The target is a transglycosylase SLT domain-containing protein from the Enterobacter cloacae complex, and the chain used here may be only one domain of it. Enzymes of this family cut the peptidoglycan of the bacterial cell wall.

Target sequence: TLSVSWSHYPIAKVESGMNPHAVGWNHDGTRDVGLMQINSSHFSELERQGIDENQLINEPCTSIMVGASILSGMINVYGYNWEAVGAYNAGLKKENYPQRMRYAHKVWAKYQQIKSGK

The site is mostly helical, with a short loop at Gly50 and Ile51. Leu46, Ile51, Met65, Val66 and Ile70 give it a greasy center, while His42, Gln49 and Ser69 add polar groups. The binder is a nanobody, numbered here straight along its chain rather than by an antibody scheme.

Starting nanobody: QVQLQESGGGLVQAGGSLRLSCAASGNTLSGYIVGWYRQAPGKEREFVAGINILDRTTYADSVKGRFTISRDNAKNTVYLQMNSLKPEDTAVYYCAVGLLLLGYDAEGMLYWGQGTQVTVSS

A model of the two together, with the target as the first chain:
């Protein structure tokens, strides 16, 4: 993870505006659910782990912990840096580097706002 | 990077108990799933028990009811309490950490400990 525990809270703010019941539909037929906007492509493995969609929507801490696990996977790919944060949203395709960095900057700005109390 | 060190292995008579520890350094365990695996001579490494990021536990059928996995995040340590030990439990026991979405298949685990020997005599 990043050197402070701040990355999941600003990610939640960017992803759902802190709305634990948010549901977004994607053009590929998948959906993003909950505080951390967890994609439905993960639901089969999450079910094997005892985590269902209702928990992702109704238990904000569950959404945060699952999102943190996704971020850890991106850190495993990119290292402990802001591109890993960008990959949370924009994925791993090489052509998505600008999108990864735009998302990373969004999360950074939100983090700075939260630290300052604004 | 996470470094893992198992301890608590040893020689015990059948019917006895041991508690294995897996202490982590270099990063916290709280964002990872943790599994215990074992490997007897001439056999493949097999899953024994796992604990996920929400403390949900999973056990191999051969150890259900006898082994208990638990986590102490304050000590950055995972435990395997092994009761009612049988000679068939003799193996080197490894802890490993991985990602929630990759599950407990050994091929998907990211970091492995060195192993601790458990020997159960009849």
């Amino acid at each position: 993870t990043l050197s402070v525990s701040w990355s999941h809270y600003p990610i939640a703010k960017v992803e759902s505006g802190m709305n634990p019941h948010a549901v977004g539909w994607n053009h590929d037929g998948t959906r993003d659910v909950g505080l951390m906007q967890i994609n439905s492509s993960h639901f089969s493995e999450l079910e094997r782990q005892g985590i269902d969609e209702n928990q992702l929507i109704n238990e904000p801490c569950t959404s945060i912990m699952v999102g943190a696990s996704i971020l850890s996977g991106m850190i495993n790919v990119y290292g402990y840096n802001w591109e890993a944060v960008g990959a949370y949203n924009a994925g791993l395709k090489k052509e998505n580097y600008p999108q990864r960095m735009r998302y990373a900057h969004k999360v950074w700005a939100k983090y700075q706002q939260i630290k300052s109390g604004k | 990077q996470v470094q893992l060190q198992e301890s608590g292995g040893g020689l015990v008579q059948a019917g006895g108990s041991l508690r294995l520890s897996c202490a982590a350094s270099g990063n916290t365990l709280s964002g990872y799933i943790v599994g215990w695996y074992r490997q007897a001579p001439g056999k493949e490494r097999e899953f024994v028990a796992g604990i996920n990021i929400l403390d949900r536990t999973t056990y191999a059928d051969s150890v259900k009811g006898r082994f208990t996995i638990s986590r102490d995040n304050a000590k950055n340590t995972v435990y395997l309490q092994m009761n009612s030990l049988k000679p068939e439990d003799t193996a080197v026991y490894y802890c490993a950490v991985g990602l929630l979405l990759l599950g407990y298949d050994a091929e998907g685990m990211l970091y492995w400990g060195q192993g601790t020997q458990v020997t159960v005599s009849s």

At the start, the binder's CDR2 used Asn52 to hydrogen-bond with target Gln49, and set Ile53 and Leu54 against Met65 and its neighbors. In CDR3, Leu99, Leu100 and Leu101 covered the stretch from His42 to Gly73. Everything below, poses and outcomes alike, was computed by a structure prediction model and not measured, so real binding is unknown.

Round 1 combined I33R, R56T and G103S. In the parent, binder Ile33 only grazed target Gln49, Arg56 skimmed Gln49 and Gly50, and Gly103 sat at the edge of Glu45 and Gln49. The predicted effect was strongly negative, and the parent stayed. The model settled on no trustworthy placement, so there are no new contacts to read. Putting a large charged side chain where Ile33 had been may have hurt, but the three changes can't be separated.

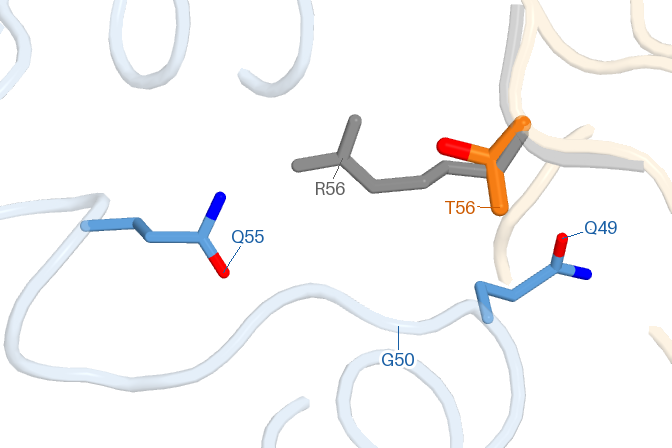
Close-up of R56T laid onto the earlier pose, with the old side chain in gray, the new one in orange, and target Gln49, Gly50 and Gln55 in blue. Only one of the repeated predictions is pictured each time, with dashes for its possible hydrogen bonds; the text goes by what most predictions agree on, which may be fewer bonds.

Round 2 was D105R, in CDR3. Asp105 had no lasting contact with the target. Computed binding went up, and Arg105 was carried forward. The arginine made no steady contact either, so the contacts don't explain the gain; reversing the charge may act at longer range.

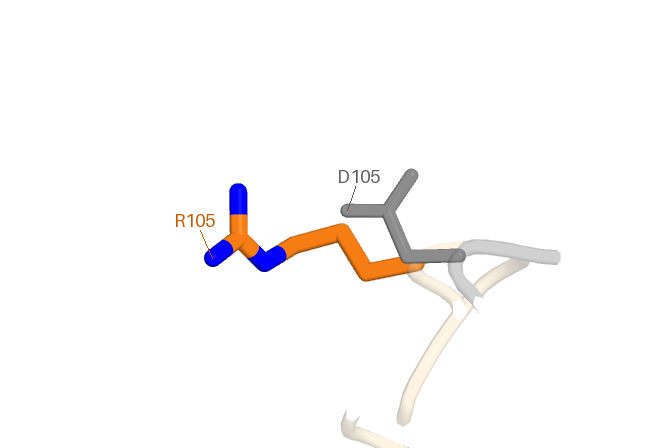
Close-up of D105R, with no target residue near enough to be drawn.

Round 3 was G31L, in CDR1. Gly31 had touched nothing steadily. The variant ranked much higher and became the parent. Leu31 now lay against target Ala68, and its backbone hydrogen-bonded to Ser69. Asn52 also rested on Gln49, while Leu99 and Leu100 gave up some contacts with Ser72, Ile51 and Ser69. A likely reason is that leucine offers a nonpolar surface to bury, which glycine lacks.

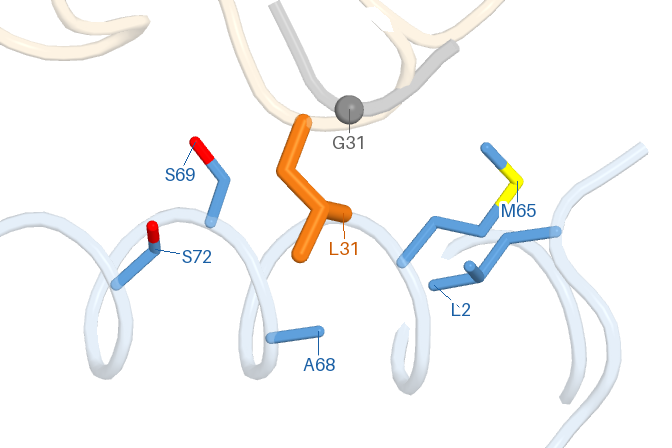
Close-up of G31L, with target residues Leu2, Met65, Ala68, Ser69 and Ser72.

Round 4 was L99N, in CDR3, where Leu99 had been resting on target Gly73. Computed binding went down, so the leucine stayed. The Asn99 side chain did hydrogen-bond to the backbone of Ser69, and Leu100 reached Ile51, but the binder's Asn52 and Tyr104 both lost their packing against Gln49. The new polar contact probably didn't pay for what was lost around it.

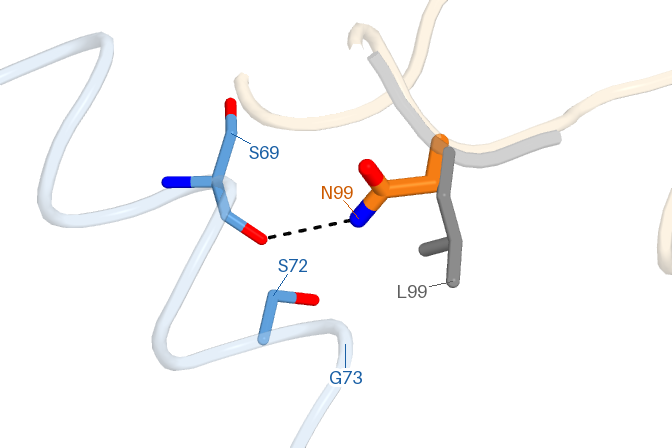
Close-up of L99N, with target residues Ser69, Ser72 and Gly73.

Round 5 was R56K, in CDR2. Arg56 had been lying against target Gly50. The predicted effect was close to nil, and the parent was kept. Lys56 hovered loosely near Gln49, Gly50 and Gln55, and Asn52 lost its packing on Gln49. Both side chains are long and positively charged, which may be why so little changed.

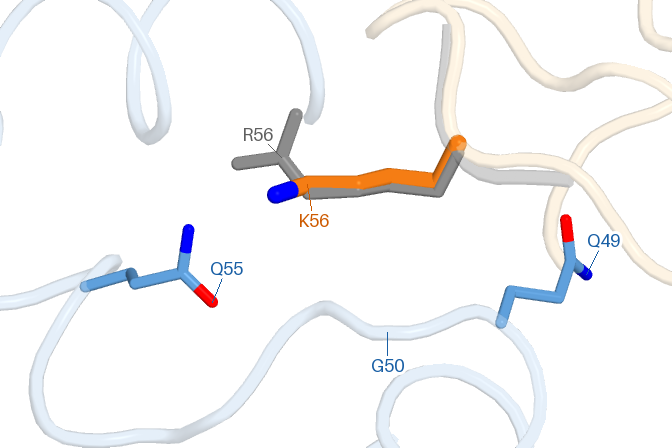
Close-up of R56K, with target residues Gln49, Gly50 and Gln55.

Round 6 was G108S, in a part of CDR3 where Gly108 made no steady contact. It ranked level with the parent, which stayed in place. Ser108 didn't reach the target either, so a small side chain here seems to be tolerated.

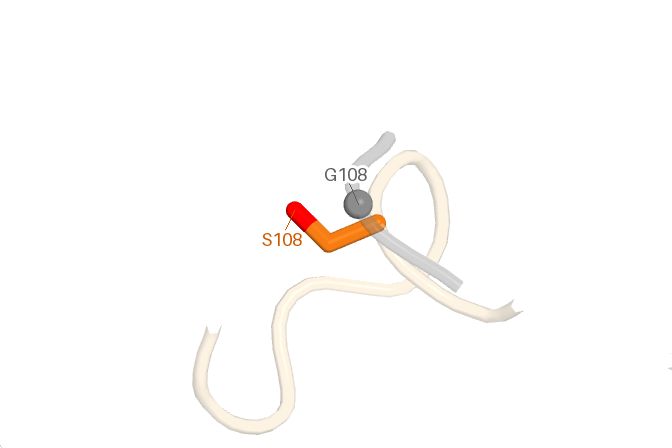
Close-up of G108S, with no target residue near enough to be drawn.

Round 7 was L100A. Leu100 had been pressed against target Leu46, Val66 and Ser69, with its backbone hydrogen-bonded to Gln49. Computed binding dropped sharply, and the change was not kept. The model no longer gave a reliable pose. Alanine is nonpolar too, but much smaller, so it probably leaves part of the greasy center uncovered.

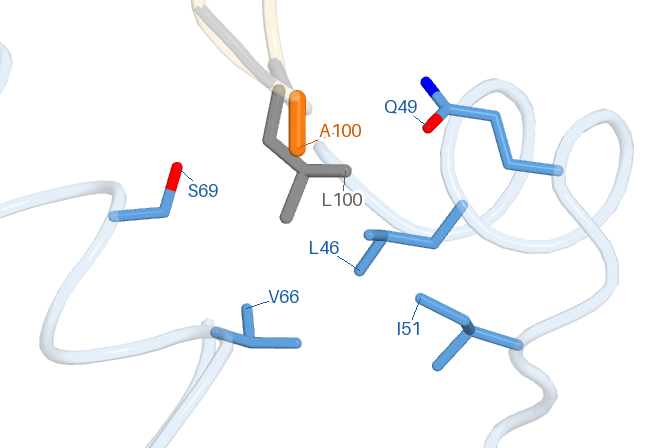
Close-up of L100A, with target residues Leu46, Gln49, Ile51, Val66 and Ser69.

Round 8 was Y32E, in CDR1. Tyr32 had no steady contact with the target. The variant ranked far lower, so Tyr32 remained. Yet Glu32 gained hydrogen bonds to Ser69 and Ser72 and lay against Ser69. Meanwhile Leu31 came off Ala68, and Asn52 lost both its packing on Gln49 and its bond to that side chain. The acidic group seems to have won its contacts at its neighbors' expense.

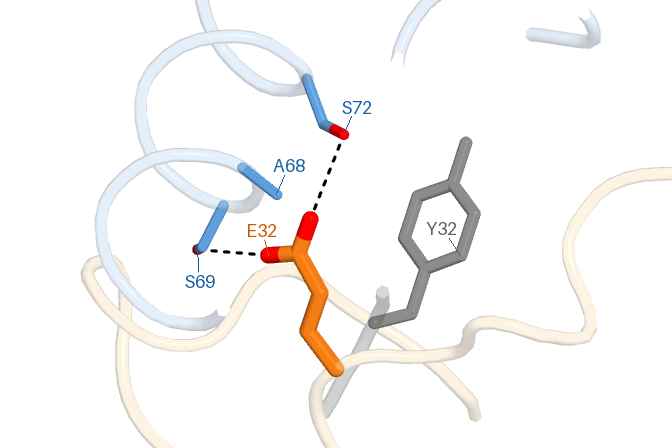
Close-up of Y32E, with target residues Ala68, Ser69 and Ser72.

Round 9 was L101F. Leu101 had been resting on target His42, Leu46 and Ile70. The predicted effect was negative, and the leucine stayed. Phe101 kept His42 and Ile70 but traded Leu46 for Gly73, while Leu100 picked up Ile51. The bulkier ring probably fits this spot less well than leucine does.

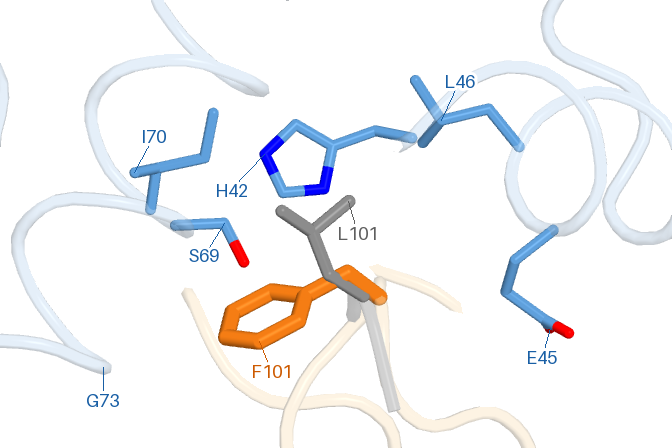
Close-up of L101F, with target residues His42, Glu45, Leu46, Ser69, Ile70 and Gly73.

Round 10 combined Y32K, L99N and Y104F. Tyr32 had no steady contact, Leu99 rested on target Gly73, and Tyr104 on Gln49. Computed binding went up, and all three changes entered the parent. The Lys32 side chain hydrogen-bonded to Ser72, backbone and side chain, and to Asn76. Asn99 also bonded to Asn76, Phe104 kept Gln49, and Ile53 gained Val66. L99N had lowered the ranking by itself in the earlier parent, so its new partners may matter, but no single change can take the credit.

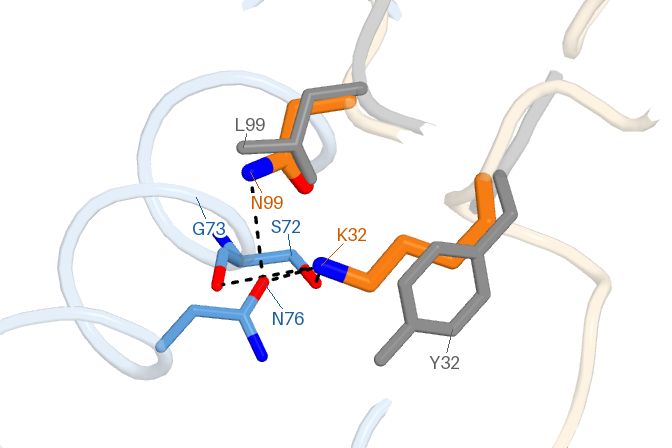
Close-up of Y32K and L99N, with target residues Ser72, Gly73 and Asn76.

Round 11 was T28P, at the start of CDR1, where Thr28 had no steady contact. The variant ranked lower and was dropped. Pro28 touched nothing lasting, so the contacts don't account for the loss. Proline does stiffen a backbone, which may have disturbed the loop.

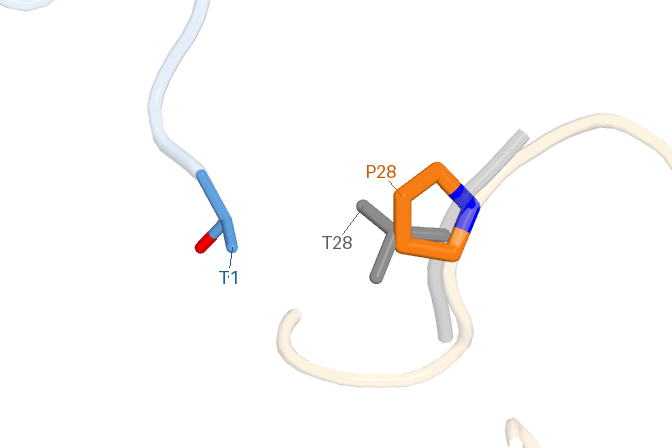
Close-up of T28P, with target residue Thr1.

Round 12 combined I33R, R56T and N99M. Ile33 grazed target Gln49, the Arg56 side chain hydrogen-bonded to the backbone of Gly50, and Asn99 bonded to Asn76. The predicted effect was strongly negative, so the parent stood. No dependable pose came out. Methionine can't replace asparagine's hydrogen bond, but the shares of the three changes remain unknown.

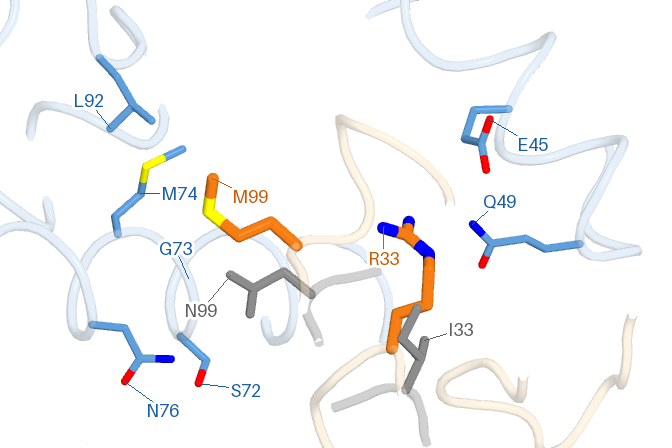
Close-up of N99M and I33R, with target residues Glu45, Gln49, Ser72, Gly73, Met74, Asn76 and Leu92.

Round 13 was I53F, in CDR2. Ile53 had been packed against target Met65, Val66 and Ser69. Computed binding fell a long way, and isoleucine was retained. Phe53 held only Met65. Asn99 shifted to Ser69, and Leu31 gained Met65 but lost Ala68, Ser72 and its backbone bond to Ser69. The larger ring was probably too bulky for the space isoleucine filled.

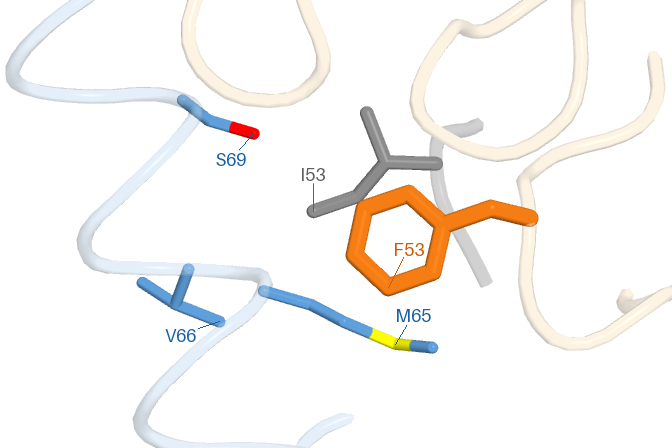
Close-up of I53F, with target residues Met65, Val66 and Ser69.

Round 14 was F104Q, in CDR3, where Phe104 lay against target Gln49. The variant ranked far below the parent and was not adopted. The model was unsure where it would sit. Glutamine is polar and has no aromatic ring, so it likely gives up the flat, greasy surface that had covered Gln49.

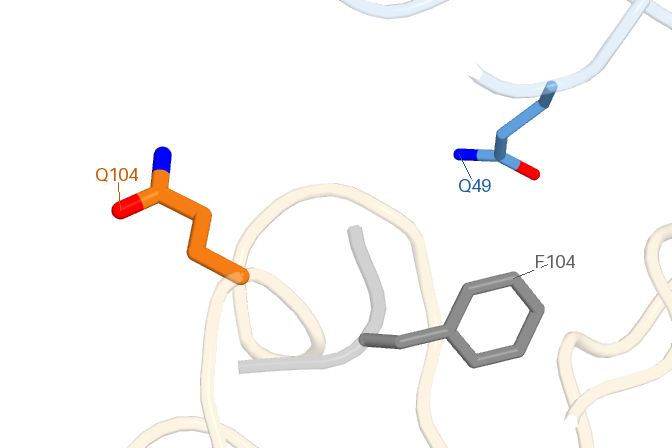
Close-up of F104Q laid onto the earlier pose, with target residue Gln49.

Round 15 combined L101M, G103Y and F104V. Leu101 rested on target His42, Leu46 and Ile70, Gly103 brushed Glu45 and Gln49, and Phe104 covered Gln49. Computed binding went down heavily, and nothing was carried over. Again there was no pose to trust. A bulky tyrosine in place of glycine may have crowded the loop, though the trio can't be untangled.

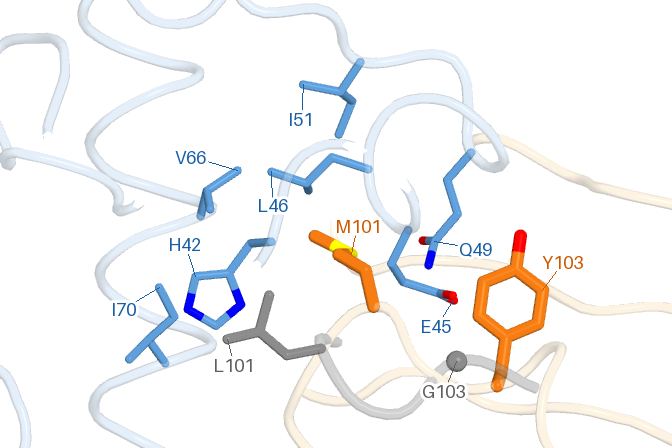
Close-up of L101M and G103Y, with target residues His42, Glu45, Leu46, Gln49, Ile51, Val66 and Ile70.

Round 16 was L110Y, late in CDR3, where Leu110 just brushed target Asn76. The predicted effect was strongly negative, leaving the parent unchanged. Tyr110 still only brushed Asn76. Elsewhere Arg56 packed on Gly50, Asn99 bonded to the Ser69 backbone and Leu100 met Ile51, but Leu31 lost Ser69's hydrogen bond and its packing on Ser72, and Lys32 lost its bond to the Ser72 side chain. The larger residue may have shifted the loops.

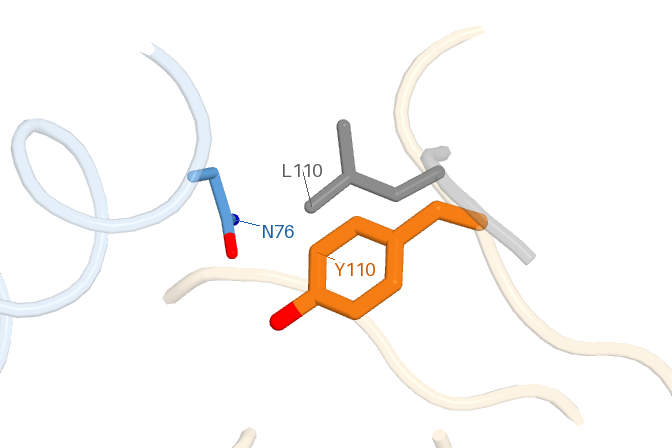
Close-up of L110Y, with target residue Asn76.

The overall best is therefore the parent set in round 10, carrying G31L, Y32K, L99N, Y104F and D105R. It ranked far higher than the start, though the model is only moderately confident in its interface.

Final nanobody: QVQLQESGGGLVQAGGSLRLSCAASGNTLSLKIVGWYRQAPGKEREFVAGINILDRTTYADSVKGRFTISRDNAKNTVYLQMNSLKPEDTAVYYCAVGNLLLGFRAEGMLYWGQGTQVTVSS

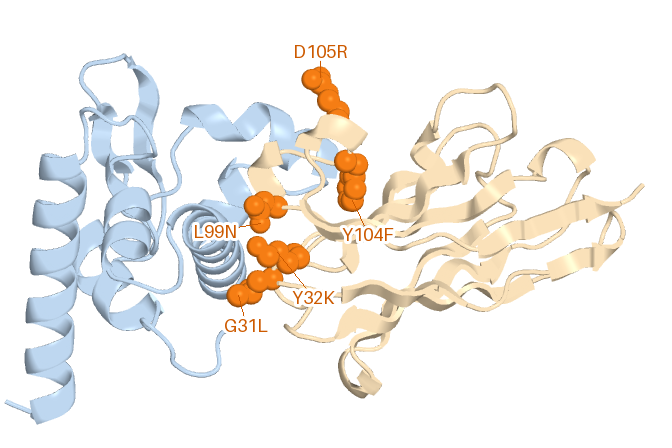
The whole final complex, with the target in pale blue, the binder in pale orange, and the side chains that differ from the start as orange spheres.

So what does this target want? The predictions favor a greasy core: leucine at binder positions 31, 100 and 101, and isoleucine at 53. Shortening 100 or putting phenylalanine at 53 or 101 cost computed binding. Leu54 and Asn52 also carry contacts, but neither was varied. Position 104 favors an aromatic residue over Gln49: tyrosine and phenylalanine both held that contact, and glutamine fared badly. Around Ser72 and Asn76, Lys32 and Asn99 look good together, while glutamate at 32 did not, and Asn99 was a loss without its later partners. Position 56 accepts arginine or lysine; threonine appeared only in failing combinations that also had Arg33, so the blame is unassigned. Arginine at 105 helps for reasons the contacts don't show. Avoid proline at 28 and tyrosine at 110. Finally, don't judge a change by its new contacts alone: Glu32 gained hydrogen bonds and still ranked far lower, so check what the neighboring residues lose.